User: The target is a DUF1858 domain-containing protein from Bacillota: MEKVLNIHESIFDMVSRHPEVVGIMVELGFKDIAKPGMLQTAGRIMTLSKGMKLKKMNMETVRLTFQQHGFHVIE

The starting antibody Fv, numbered sequentially along each chain, is: VH: EVQLLESGGGLVQPGGSLRLSCAASGFTFGDNSMSWVRQAPGKGLELVSDIFSKDNGGATYYSDSVKDRFTISRDDSKNTLYLQMNSLRAEDTAVYYCTVDLDDDDEYWGQGTLVTVSS VL: DIQLTQSPSSLSASVGDRVTITCRASQSLRYGGIDFLHWYQQKPGKAPKLLIYRASILQSGVPSRFSGSGSGTDFTLTISSLQPEDFATYYCQHAYVDGSTFGGGTKVEIK

This is the structural model for those sequences.
Amino acid sequence: MEKVLNIHESIFDMVSRHPEVVGIMVELGFKDIAKPGMLQTAGRIMTLSKGMKLKKMNMETVRLTFQQHGFHVIE
Amino acid sequence: EVQLLESGGGLVQPGGSLRLSCAASGFTFGDNSMSWVRQAPGKGLELVSDIFSKDNGGATYYSDSVKDRFTISRDDSKNTLYLQMNSLRAEDTAVYYCTVDLDDDDEYWGQGTLVTVSS
Amino acid sequence: DIQLTQSPSSLSASVGDRVTITCRASQSLRYGGIDFLHWYQQKPGKAPKLLIYRASILQSGVPSRFSGSGSGTDFTLTISSLQPEDFATYYCQHAYVDGSTFGGGTKVEIK
């Protein structure tokens, strides 16, 4: 079954369902999410959508990277 | 050039307090997460605390060994990281380093400041 | 609670020798295709220096004689041809969402 992520849900919720998301976020360039304590604090209010705006990252890059790991990303 | 200069270490009695400072230069201070790491004499390294950038809400993390006794903070107007240490114990005796992890491959450490907790 | 076990705790070797140091984790450090295991060098009286991050990626400015390998629970730091300046203690580190831990260190002495 294909795994589904919404870019507007919190990173904390994404990881709670799919722990491997932390590593994928780091691969995309969101290194801080793996640091001790970040997920449990900022990760509760941060979303993939917000992170993409901060890093000026386009949706296609995000979609392709997650797709390589078996995720279907919706907006 | 990136520089990190710790200060404020010294000899203090058990139960006492001490405030460490780390003066930073050579990078955009407020955009970066910073940490304190310590090393007891003749021992290995231990993460003490993290403070995250303002983009990440300035959230903090403490190891269990220092939680509720130590407070990490930053003053972006002075480019300075702080560690307030209260209720000090002999096991807090260590060299304390401040560190910053800049974009991707760049990680910098200060020279350290020695804290000795002894009667 | 993840434990990192380094071996050996110390070793002596000659200039030009190939040196290997191991780090074994009590559980897998691999998440989403990334191994969250890092290697540090510390020379006497100096702050630690990051050598290798994410098991195998060489930090900028680190000589190519250093390399990292392994995945999951078993990791190796290799110095292909030991130099006099490589006298140091080497630490592995795991840092992830729930905390950070360092290995006990490996002291490398040059004969």
């Amino acid at each position: 079954m294909e795994k589904v992520l919404n870019i507007h849900e919190s990173i904390f919720d994404m990881v709670s369902r799919h722990p491997e998301v932390v590593g994928i976020m780091v691969e995309l360039g969101f290194k801080d999410i793996a640091k001790p304590g970040m997920l449990q604090t900022a990760g509760r209010i941060m979303t993939l959508s917000k992170g993409m705006k901060l890093k000026k990252m386009n949706m296609e890059t995000v979609r392709l990277t997650f797709q390589q790991h078996g995720f279907h990303v919706i907006e | 050039e990136v520089q990190l200069l710790e200060s404020g270490g010294g000899l203090v009695q058990p139960g006492g307090s001490l405030r460490l400072s780390c003066a930073a230069s050579g990078f955009t201070f407020g955009d970066n997460s910073m940490s304190w790491v310590r090393q007891a004499p003749g021992k290995g390294l231990e993460l003490v605390s993290d403070i995250f950038s303002k983009d990440n809400g300035g959230a903090t993390y403490y190891s269990d060994s220092v939680k509720d006794r130590f407070t990490i903070s930053r003053d972006d107007s002075k480019n300075t990281l702080y560690l307030q240490m209260n209720s000090l114990r002999a096991e807090d005796t260590a060299v304390y380093y401040c560190t910053v992890d800049l974009d991707d491959d760049d990680e910098y450490w200060g020279q350290g400041t020695l804290v000795t907790v002894s009667s | 609670d993840i434990q990192l076990t380094q071996s050996p705790s110390s070793l002596s070797a000659s200039v030009g020798d190939r040196v290997t140091i191991t780090c074994r984790a009590s559980q897998s450090l691999r998440y989403g295709g990334i191994d969250f295991l890092h290697w540090y060098q510390q020379k006497p009286g100096k702050a630690p220096k990051l050598l290798i991050y994410r098991a195998s990626i060489l930090q900028s400015g680190v000589p190519s004689r250093f390399s990292g390998s392994g995945s999951g629970t078993d990791f190796t730091l290799t110095i292909s041809s030991l130099q006099p300046e490589d006298f140091a203690t080497y630490y592995c580190q795991h840092a992830y969402v729930d905390g950070s831990t360092f290995g006990g260190g490996t002291k490398v002495e040059i004969k």

All structures and binding effects here are computed, and only experiments could confirm them.

The first candidate carries light Tyr31→Phe and light Arg54→Leu. Tag its predicted binding as better, worse or a tie.

Model: Worse, by a wide margin. In the starting design, light Tyr31 in CDR-L1 only grazes target Gly23, and light Arg54 in CDR-L2 grazes target Val26 and Lys31. With both replaced, the antibody cannot be placed reliably on the target. Such faint contacts don't explain the loss, and neither substitution can be singled out. The starting design remains the incumbent.

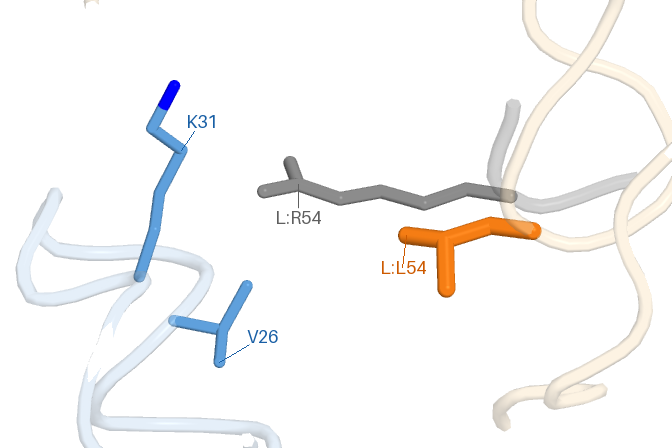
Light Arg54→Leu is overlaid on the incumbent's pose near target Val26 and Lys31, with the old side chain gray, the new one orange and target residues blue. Dashes in these pictures mark polar contacts in a single prediction; a bond that most other predictions lack is treated as absent in the text.

User: Tell me whether heavy Phe52→Leu with light Tyr96→Arg gains or loses predicted affinity.

Model: It loses a great deal of predicted affinity. Heavy Phe52 in CDR-H2 rests against target Lys35, Gly37 and Met38, while light Tyr96 in CDR-L3 covers target Val22 and Ala34. The candidate has no dependable bound structure. A positive charge beside that nonpolar pair may be costly, but the two effects can't be separated.

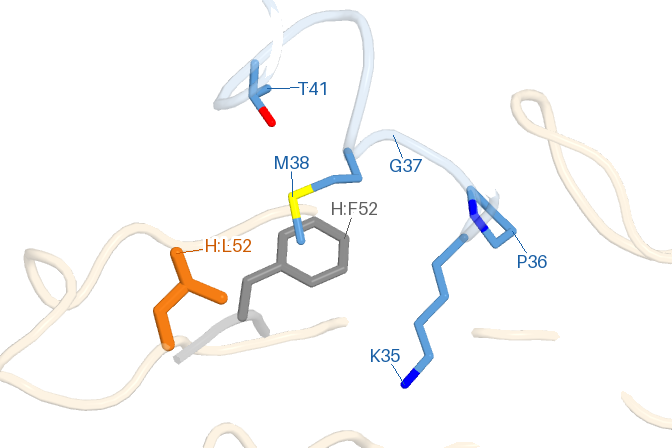
Heavy Phe52→Leu is overlaid on the incumbent's pose beside target Lys35, Gly37 and Met38.

User: Do heavy Asp101→Glu and light Ile34→Phe leave the computed affinity intact?

Model: No, computed affinity drops. Heavy position 101 in CDR-H3 merely skims target Lys31 and Lys35 with either acid. Light Ile34 in CDR-L1 lies against Gly23, Val26 and Glu27 on a target helix, and phenylalanine loses the Val26 contact. The flat ring may fit this surface less well, even though light Ala95 now meets target Pro36.

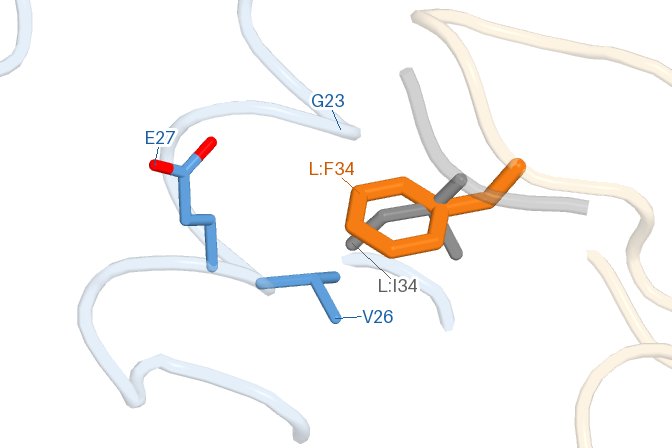
Light Ile34→Phe is shown with target Gly23, Val26 and Glu27.

User: Is the light Gly32→Ile candidate modelled as a weaker or stronger partner?

Model: Much weaker, the prediction suggests. This CDR-L1 glycine sits just within reach of target Glu20, Gly23, Ile24 and His69, and isoleucine leaves no convincing complex. A branched side chain may crowd the helix or disfavor a loop shape that glycine allows.

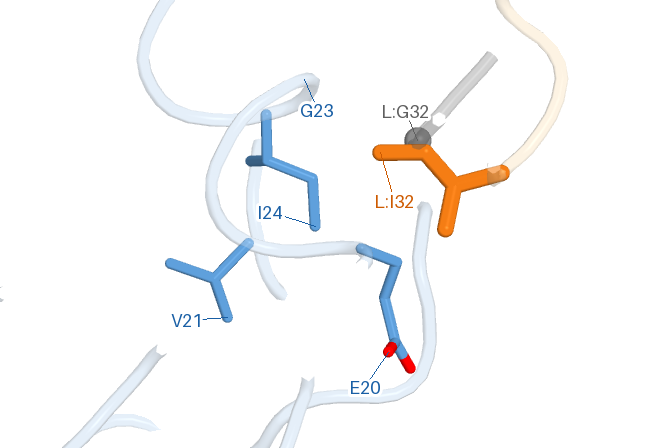
Light Gly32→Ile is overlaid on the incumbent's pose near target Glu20, Gly23 and Ile24.

User: Does light Ile34→Arg sacrifice predicted binding strength?

Model: Yes, predicted strength is sacrificed. Arginine keeps the contact with target Glu27, without forming a salt bridge, and gives up target Gly23 and Val26. Elsewhere, light Ala95 gains target Pro36 and heavy Ala59 loses target Thr41. As with phenylalanine, leaving target Val26 accompanies a decline, which suggests that compact, nonpolar isoleucine suits this spot.

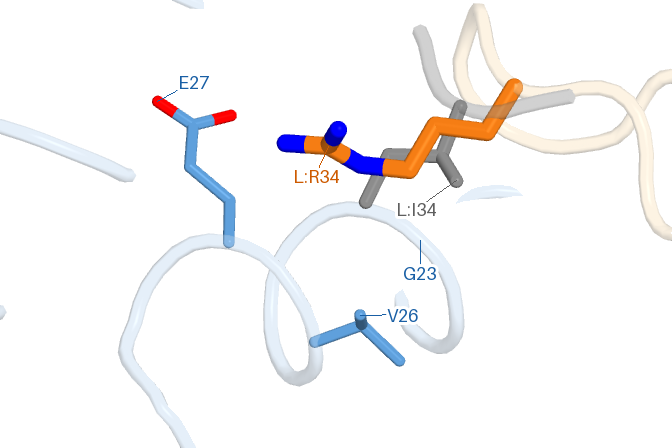
Light Ile34→Arg is shown with target Gly23, Val26 and Glu27.

User: Tag the prediction for light Tyr31→Trp: better, worse or tie.

Model: Far worse. The tyrosine only brushes target Gly23, yet tryptophan leaves the binding mode uncertain. The larger ring may be hard to accommodate, though that slight contact offers no real explanation.

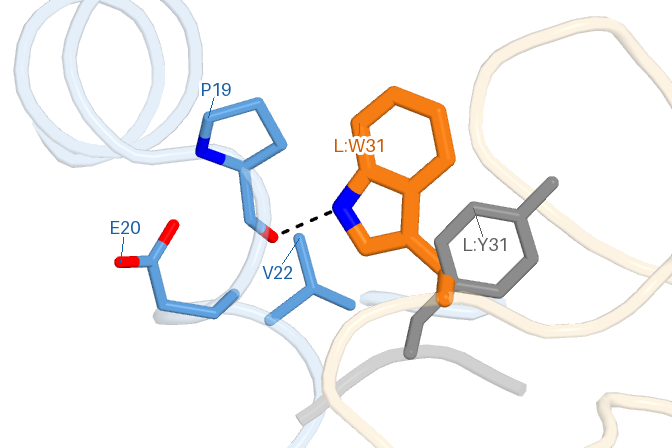
Light Tyr31→Trp is shown with target Pro19, Glu20 and Val22.

User: Tell me whether light Gly99→Val is expected to gain or lose affinity.

Model: It is expected to lose affinity. Light Gly99 in CDR-L3 makes glancing contact with target Pro36, and the valine candidate has no trustworthy placement. The loop may need glycine's small size or backbone freedom.

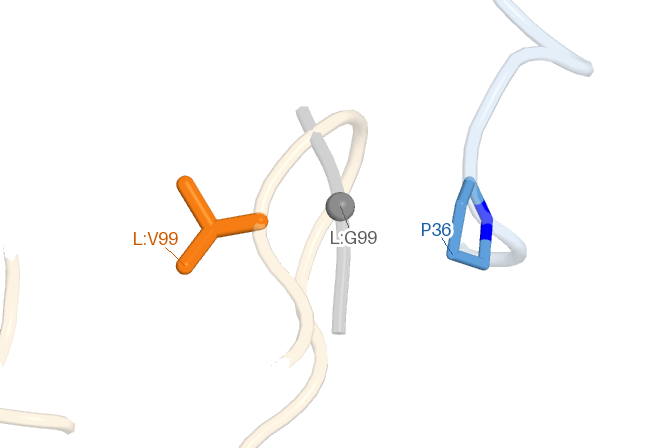
Light Gly99→Val is overlaid on the incumbent's pose beside target Pro36.

User: Do light Phe36→Leu and light Ala95→Asp leave the modelled affinity intact?

Model: No, modelled affinity drops sharply. Light Phe36 in CDR-L1 spans target Gly23, Val26 and Ala34, while light Ala95 in CDR-L3 hardly reaches target Ala34 and Pro36. No reliable complex emerges after the change. Leucine may cover the nonpolar patch poorly, or aspartate may bury an unpaired charge. The starting design is still the incumbent.

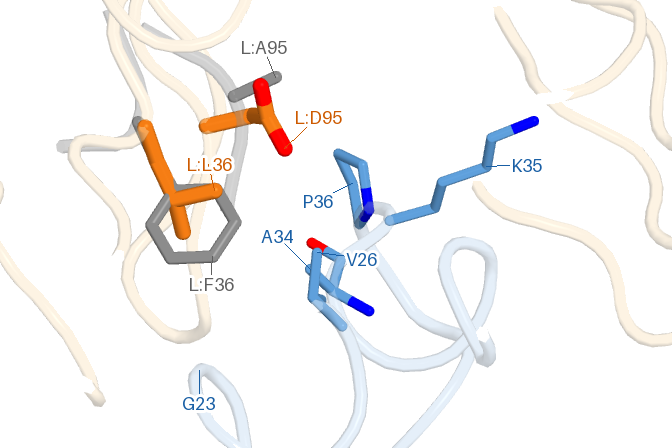
Light Phe36→Leu and light Ala95→Asp are overlaid on the incumbent's pose near target Gly23, Val26, Ala34 and Pro36.

User: With light Tyr96→Asn and light Val97→Tyr, is the antibody predicted to be a weaker or stronger partner?

Model: Stronger, it appears from the prediction, so this becomes the incumbent. In CDR-L3, light Val97 touches target Val22, Ala34 and Leu39. Tyrosine instead reaches target Val15, Val22 and Leu39, keeping the backbone hydrogen bonds to target Ala34, Gly37 and Gln40. Light Asn96 trades the old ring's packing for a backbone hydrogen bond with target Ala34.

Light Tyr31 also picks up target Pro19, light Phe36 adds target Val22, and heavy Ser33 exchanges its hydrogen bond to target Asp32 for contact with target Lys35. Moving the aromatic ring one position along plausibly fills the hydrophobic patch better, although neither substitution is tested alone.

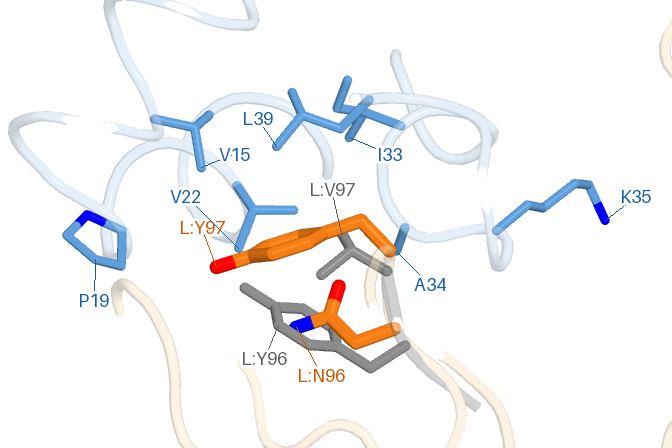
Light Val97→Tyr and light Tyr96→Asn are shown with target Val15, Val22, Ala34 and Leu39.

User: Does heavy Gly57→Phe sacrifice computed binding strength?

Model: No, computed strength improves. This CDR-H2 glycine has no consistent contact with the target, whereas phenylalanine settles against target Ala42, Ile45 and Met46. Covering those nonpolar side chains probably outweighs the lost contact between heavy Ala59 and target Thr41. The substitution joins the incumbent.

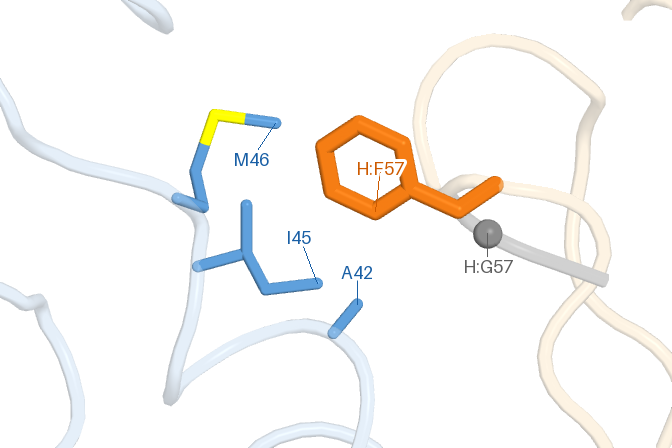
Heavy Gly57→Phe is shown with target Ala42, Ile45 and Met46.

User: Tag heavy Leu102→Arg as better, worse or a tie in predicted binding.

Model: Roughly a tie. Either residue at this CDR-H3 position makes a backbone hydrogen bond to target Lys31, which may be why the side chain matters little. The incumbent keeps its leucine.

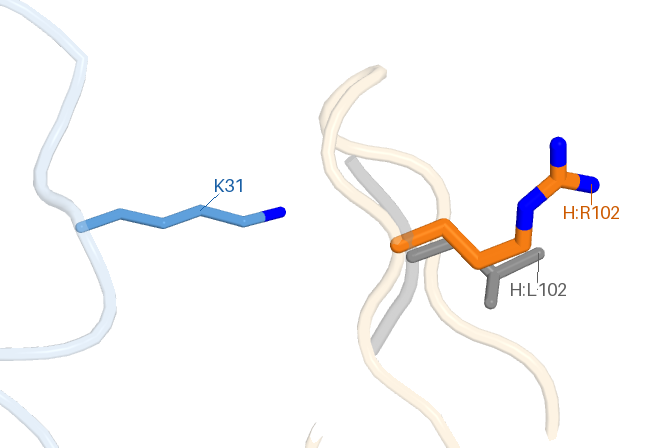
Heavy Leu102→Arg is shown with target Lys31.

User: Tell me whether heavy Ser33→Asn with light Tyr97→Glu gains or loses modelled affinity.

Model: It loses modelled affinity heavily. Heavy Asn33 in CDR-H1 stays against target Lys35 and adds a hydrogen bond to target Asp32, and light Ala95 gains target Pro36. Light Glu97, however, retains only target Leu39, losing Val15, Val22 and the backbone bonds to Gly37 and Gln40. A carboxylate in that hydrophobic patch is the likelier cause.

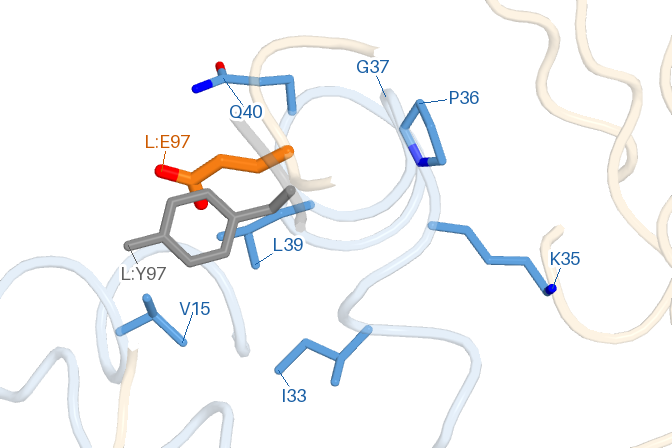
Light Tyr97→Glu is shown with target Val15, Gly37, Leu39 and Gln40.

User: Do heavy Phe52→Asn and light Ala95→Glu leave the predicted affinity intact?

Model: Predicted affinity actually increases, and both substitutions enter the incumbent. Heavy Asn52 keeps target Met38 but releases target Lys35 and Gly37, and heavy Ser33 also leaves that lysine. Where light Ala95 only brushes target Ala34, glutamate forms a salt bridge with target Lys35 and leans on target Pro36. The changes may cooperate, one making room around the lysine and the other pairing its charge, but their separate contributions are unknown.

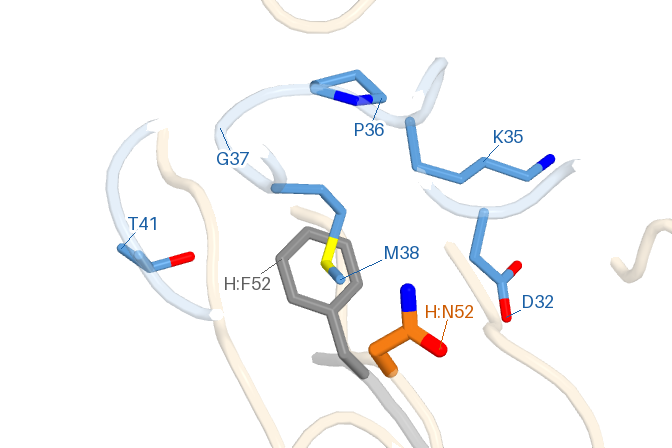
Heavy Phe52→Asn is shown with target Asp32, Lys35, Gly37 and Met38.

User: Is the candidate with light Tyr97→Lys and light Asp98→Asn expected to be a weaker or stronger partner?

Model: Far weaker, by the computed estimate. Light Tyr97 supplies both hydrophobic packing and backbone hydrogen bonds, while its neighbor light Asp98 scarcely meets target Gln40. The candidate cannot be positioned with confidence. Replacing the ring with a charge is again the probable cause, though the second substitution may contribute.

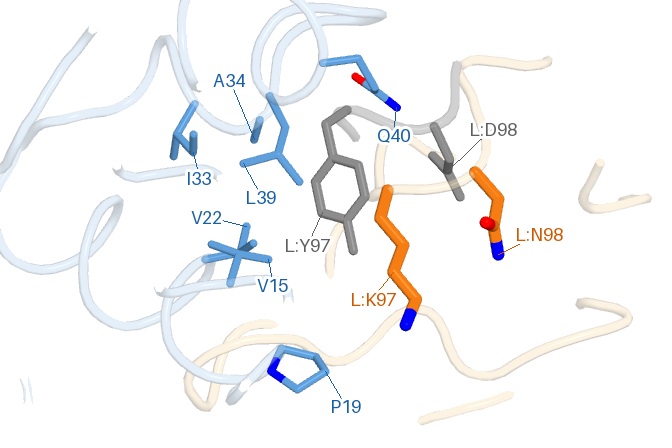
Light Tyr97→Lys and light Asp98→Asn are overlaid on the incumbent's pose near target Val15, Val22, Leu39 and Gln40.

User: Do heavy Asn52→Ile and light Phe36→Arg sacrifice predicted binding strength?

Model: Yes, much of the predicted strength is sacrificed. Light Phe36 covers target Val22, Gly23, Val26 and Ala34, of which arginine keeps only Ala34. Light Tyr31 loses target Pro19, and light Tyr97 swaps its backbone bond to target Gln40 for one to target Ala34.

The heavy chain gains contacts: heavy Ile52 adds target Asp32 and Lys35, heavy Ser33 returns to that lysine, and heavy Ser53 hydrogen-bonds to that aspartate. These apparently cannot make up for uncovering the nonpolar helix surface.

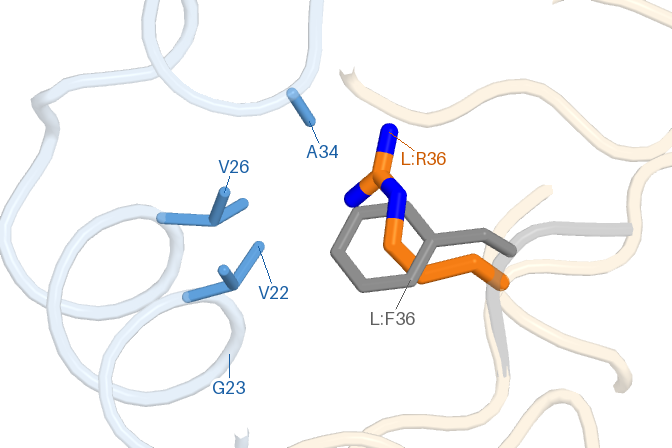
Light Phe36→Arg is shown with target Val22, Gly23, Val26 and Ala34.

User: Tag the computed outcome of light Gly32→Lys with light Phe36→His: better, worse or tie.

Model: Much worse. No credible bound arrangement remains. Lysine adds bulk where glycine just skirts the target helix around Gly23, and histidine offers a smaller, more polar ring to target Val22, Val26 and Ala34. Either could be responsible.

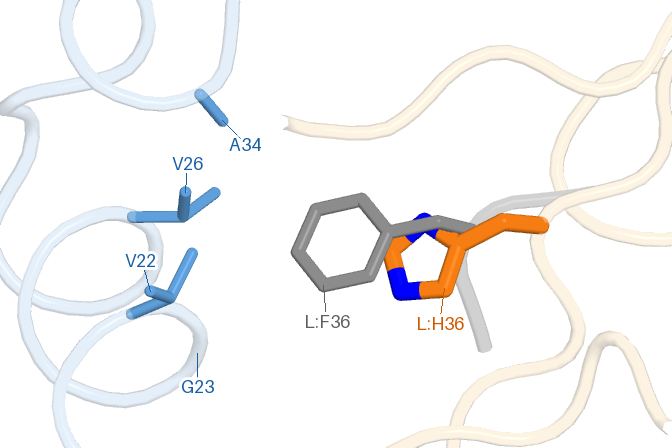
Light Phe36→His is shown with target Val22, Gly23, Val26 and Ala34.

User: Tell me whether heavy Asp104→Thr with light Phe36→Val gains or loses predicted affinity.

Model: It loses predicted affinity. Heavy Asp104 in CDR-H3 only grazes target Lys31, and threonine makes no lasting contact. Light Val36 loses all of phenylalanine's packing, although light Tyr31 gains a backbone hydrogen bond with target Gly23. Valine seems too short to reach the patch, so being nonpolar is probably not enough here.

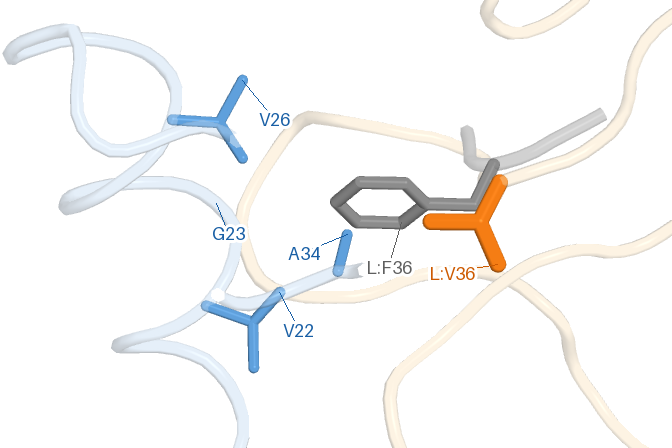
Light Phe36→Val is shown with target Val22, Gly23, Val26 and Ala34.

User: Do light Gly32→Tyr and light Ile34→Val leave the expected affinity intact?

Model: No, expected affinity drops. Light Tyr32 lies against target Glu20, so a large residue can fit there. Light Val34 keeps target Gly23 but trades target Val26 for Glu27.

The wider interface shifts too. Heavy Asp103 gains a salt bridge with target Lys55, light Arg54 meets target Val26, and light Tyr97 bonds to the backbone of target Ala34. Meanwhile heavy Asn56 loses target Met38, light Tyr31 loses target Pro19, and light Phe36 loses target Gly23. This mixed exchange doesn't clearly explain the decline, and the incumbent stands.

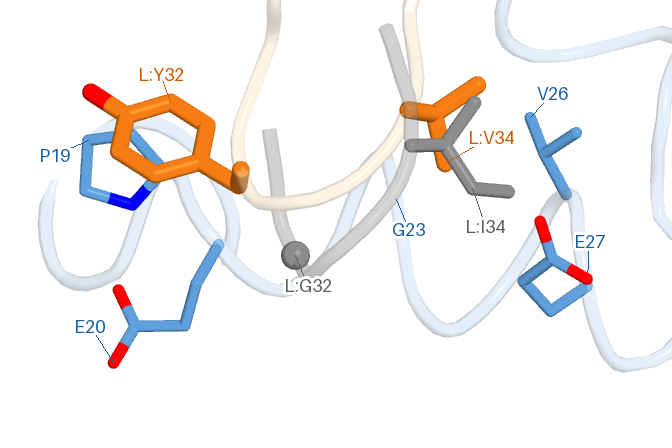
Light Gly32→Tyr and light Ile34→Val are shown with target Glu20, Gly23, Val26 and Glu27.

User: Which design is best overall?

Model: It is the incumbent carrying heavy Phe52→Asn and Gly57→Phe with light Ala95→Glu, Tyr96→Asn and Val97→Tyr. Its predicted binding is far better than the starting design's, and its interface is modelled with confidence.

Its sequence is: VH: EVQLLESGGGLVQPGGSLRLSCAASGFTFGDNSMSWVRQAPGKGLELVSDINSKDNFGATYYSDSVKDRFTISRDDSKNTLYLQMNSLRAEDTAVYYCTVDLDDDDEYWGQGTLVTVSS VL: DIQLTQSPSSLSASVGDRVTITCRASQSLRYGGIDFLHWYQQKPGKAPKLLIYRASILQSGVPSRFSGSGSGTDFTLTISSLQPEDFATYYCQHENYDGSTFGGGTKVEIK

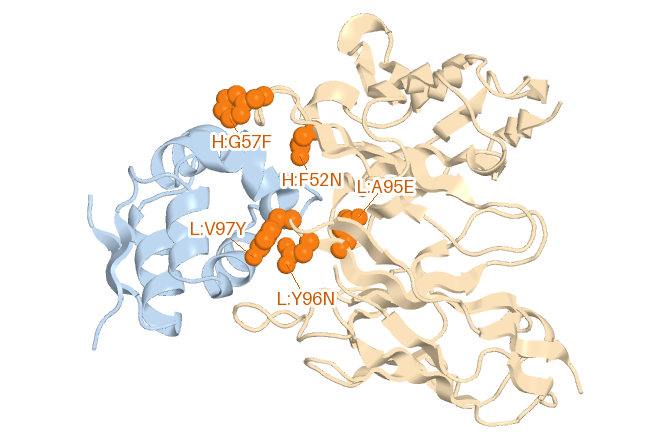
The whole final complex is shown with the target pale blue, the antibody pale orange and the side chains that differ from the start as orange spheres.

User: What does this target want from a binder?

Model: The predictions favor aromatic rings on its nonpolar patches: light Tyr97 against target Val15, Val22 and Leu39; light Phe36 across target Val22, Gly23, Val26 and Ala34; and heavy Phe57 on target Ala42, Ile45 and Met46. Only the last is isolated as a gain by a single substitution. Light Ile34 adds aliphatic cover over target Val26, and the backbone of light Tyr97 bonds to target Gly37 and Gln40.

They also favor acids around target Lys35, which forms salt bridges with light Glu95 and heavy Asp101 in the final model. Nearby, heavy Asn52 and Asn56 rest on target Met38, with heavy Asn56 hydrogen-bonding to target Asp32, and the framework residues heavy Leu47 and Tyr61 support target Pro36.

The predictions argue against charges at light 97, replacing light Phe36 or Ile34, enlarging light Gly32 or Gly99, and tryptophan at light 31. The warnings for light 36 and 97 rest on paired substitutions, but each recurs across different candidates.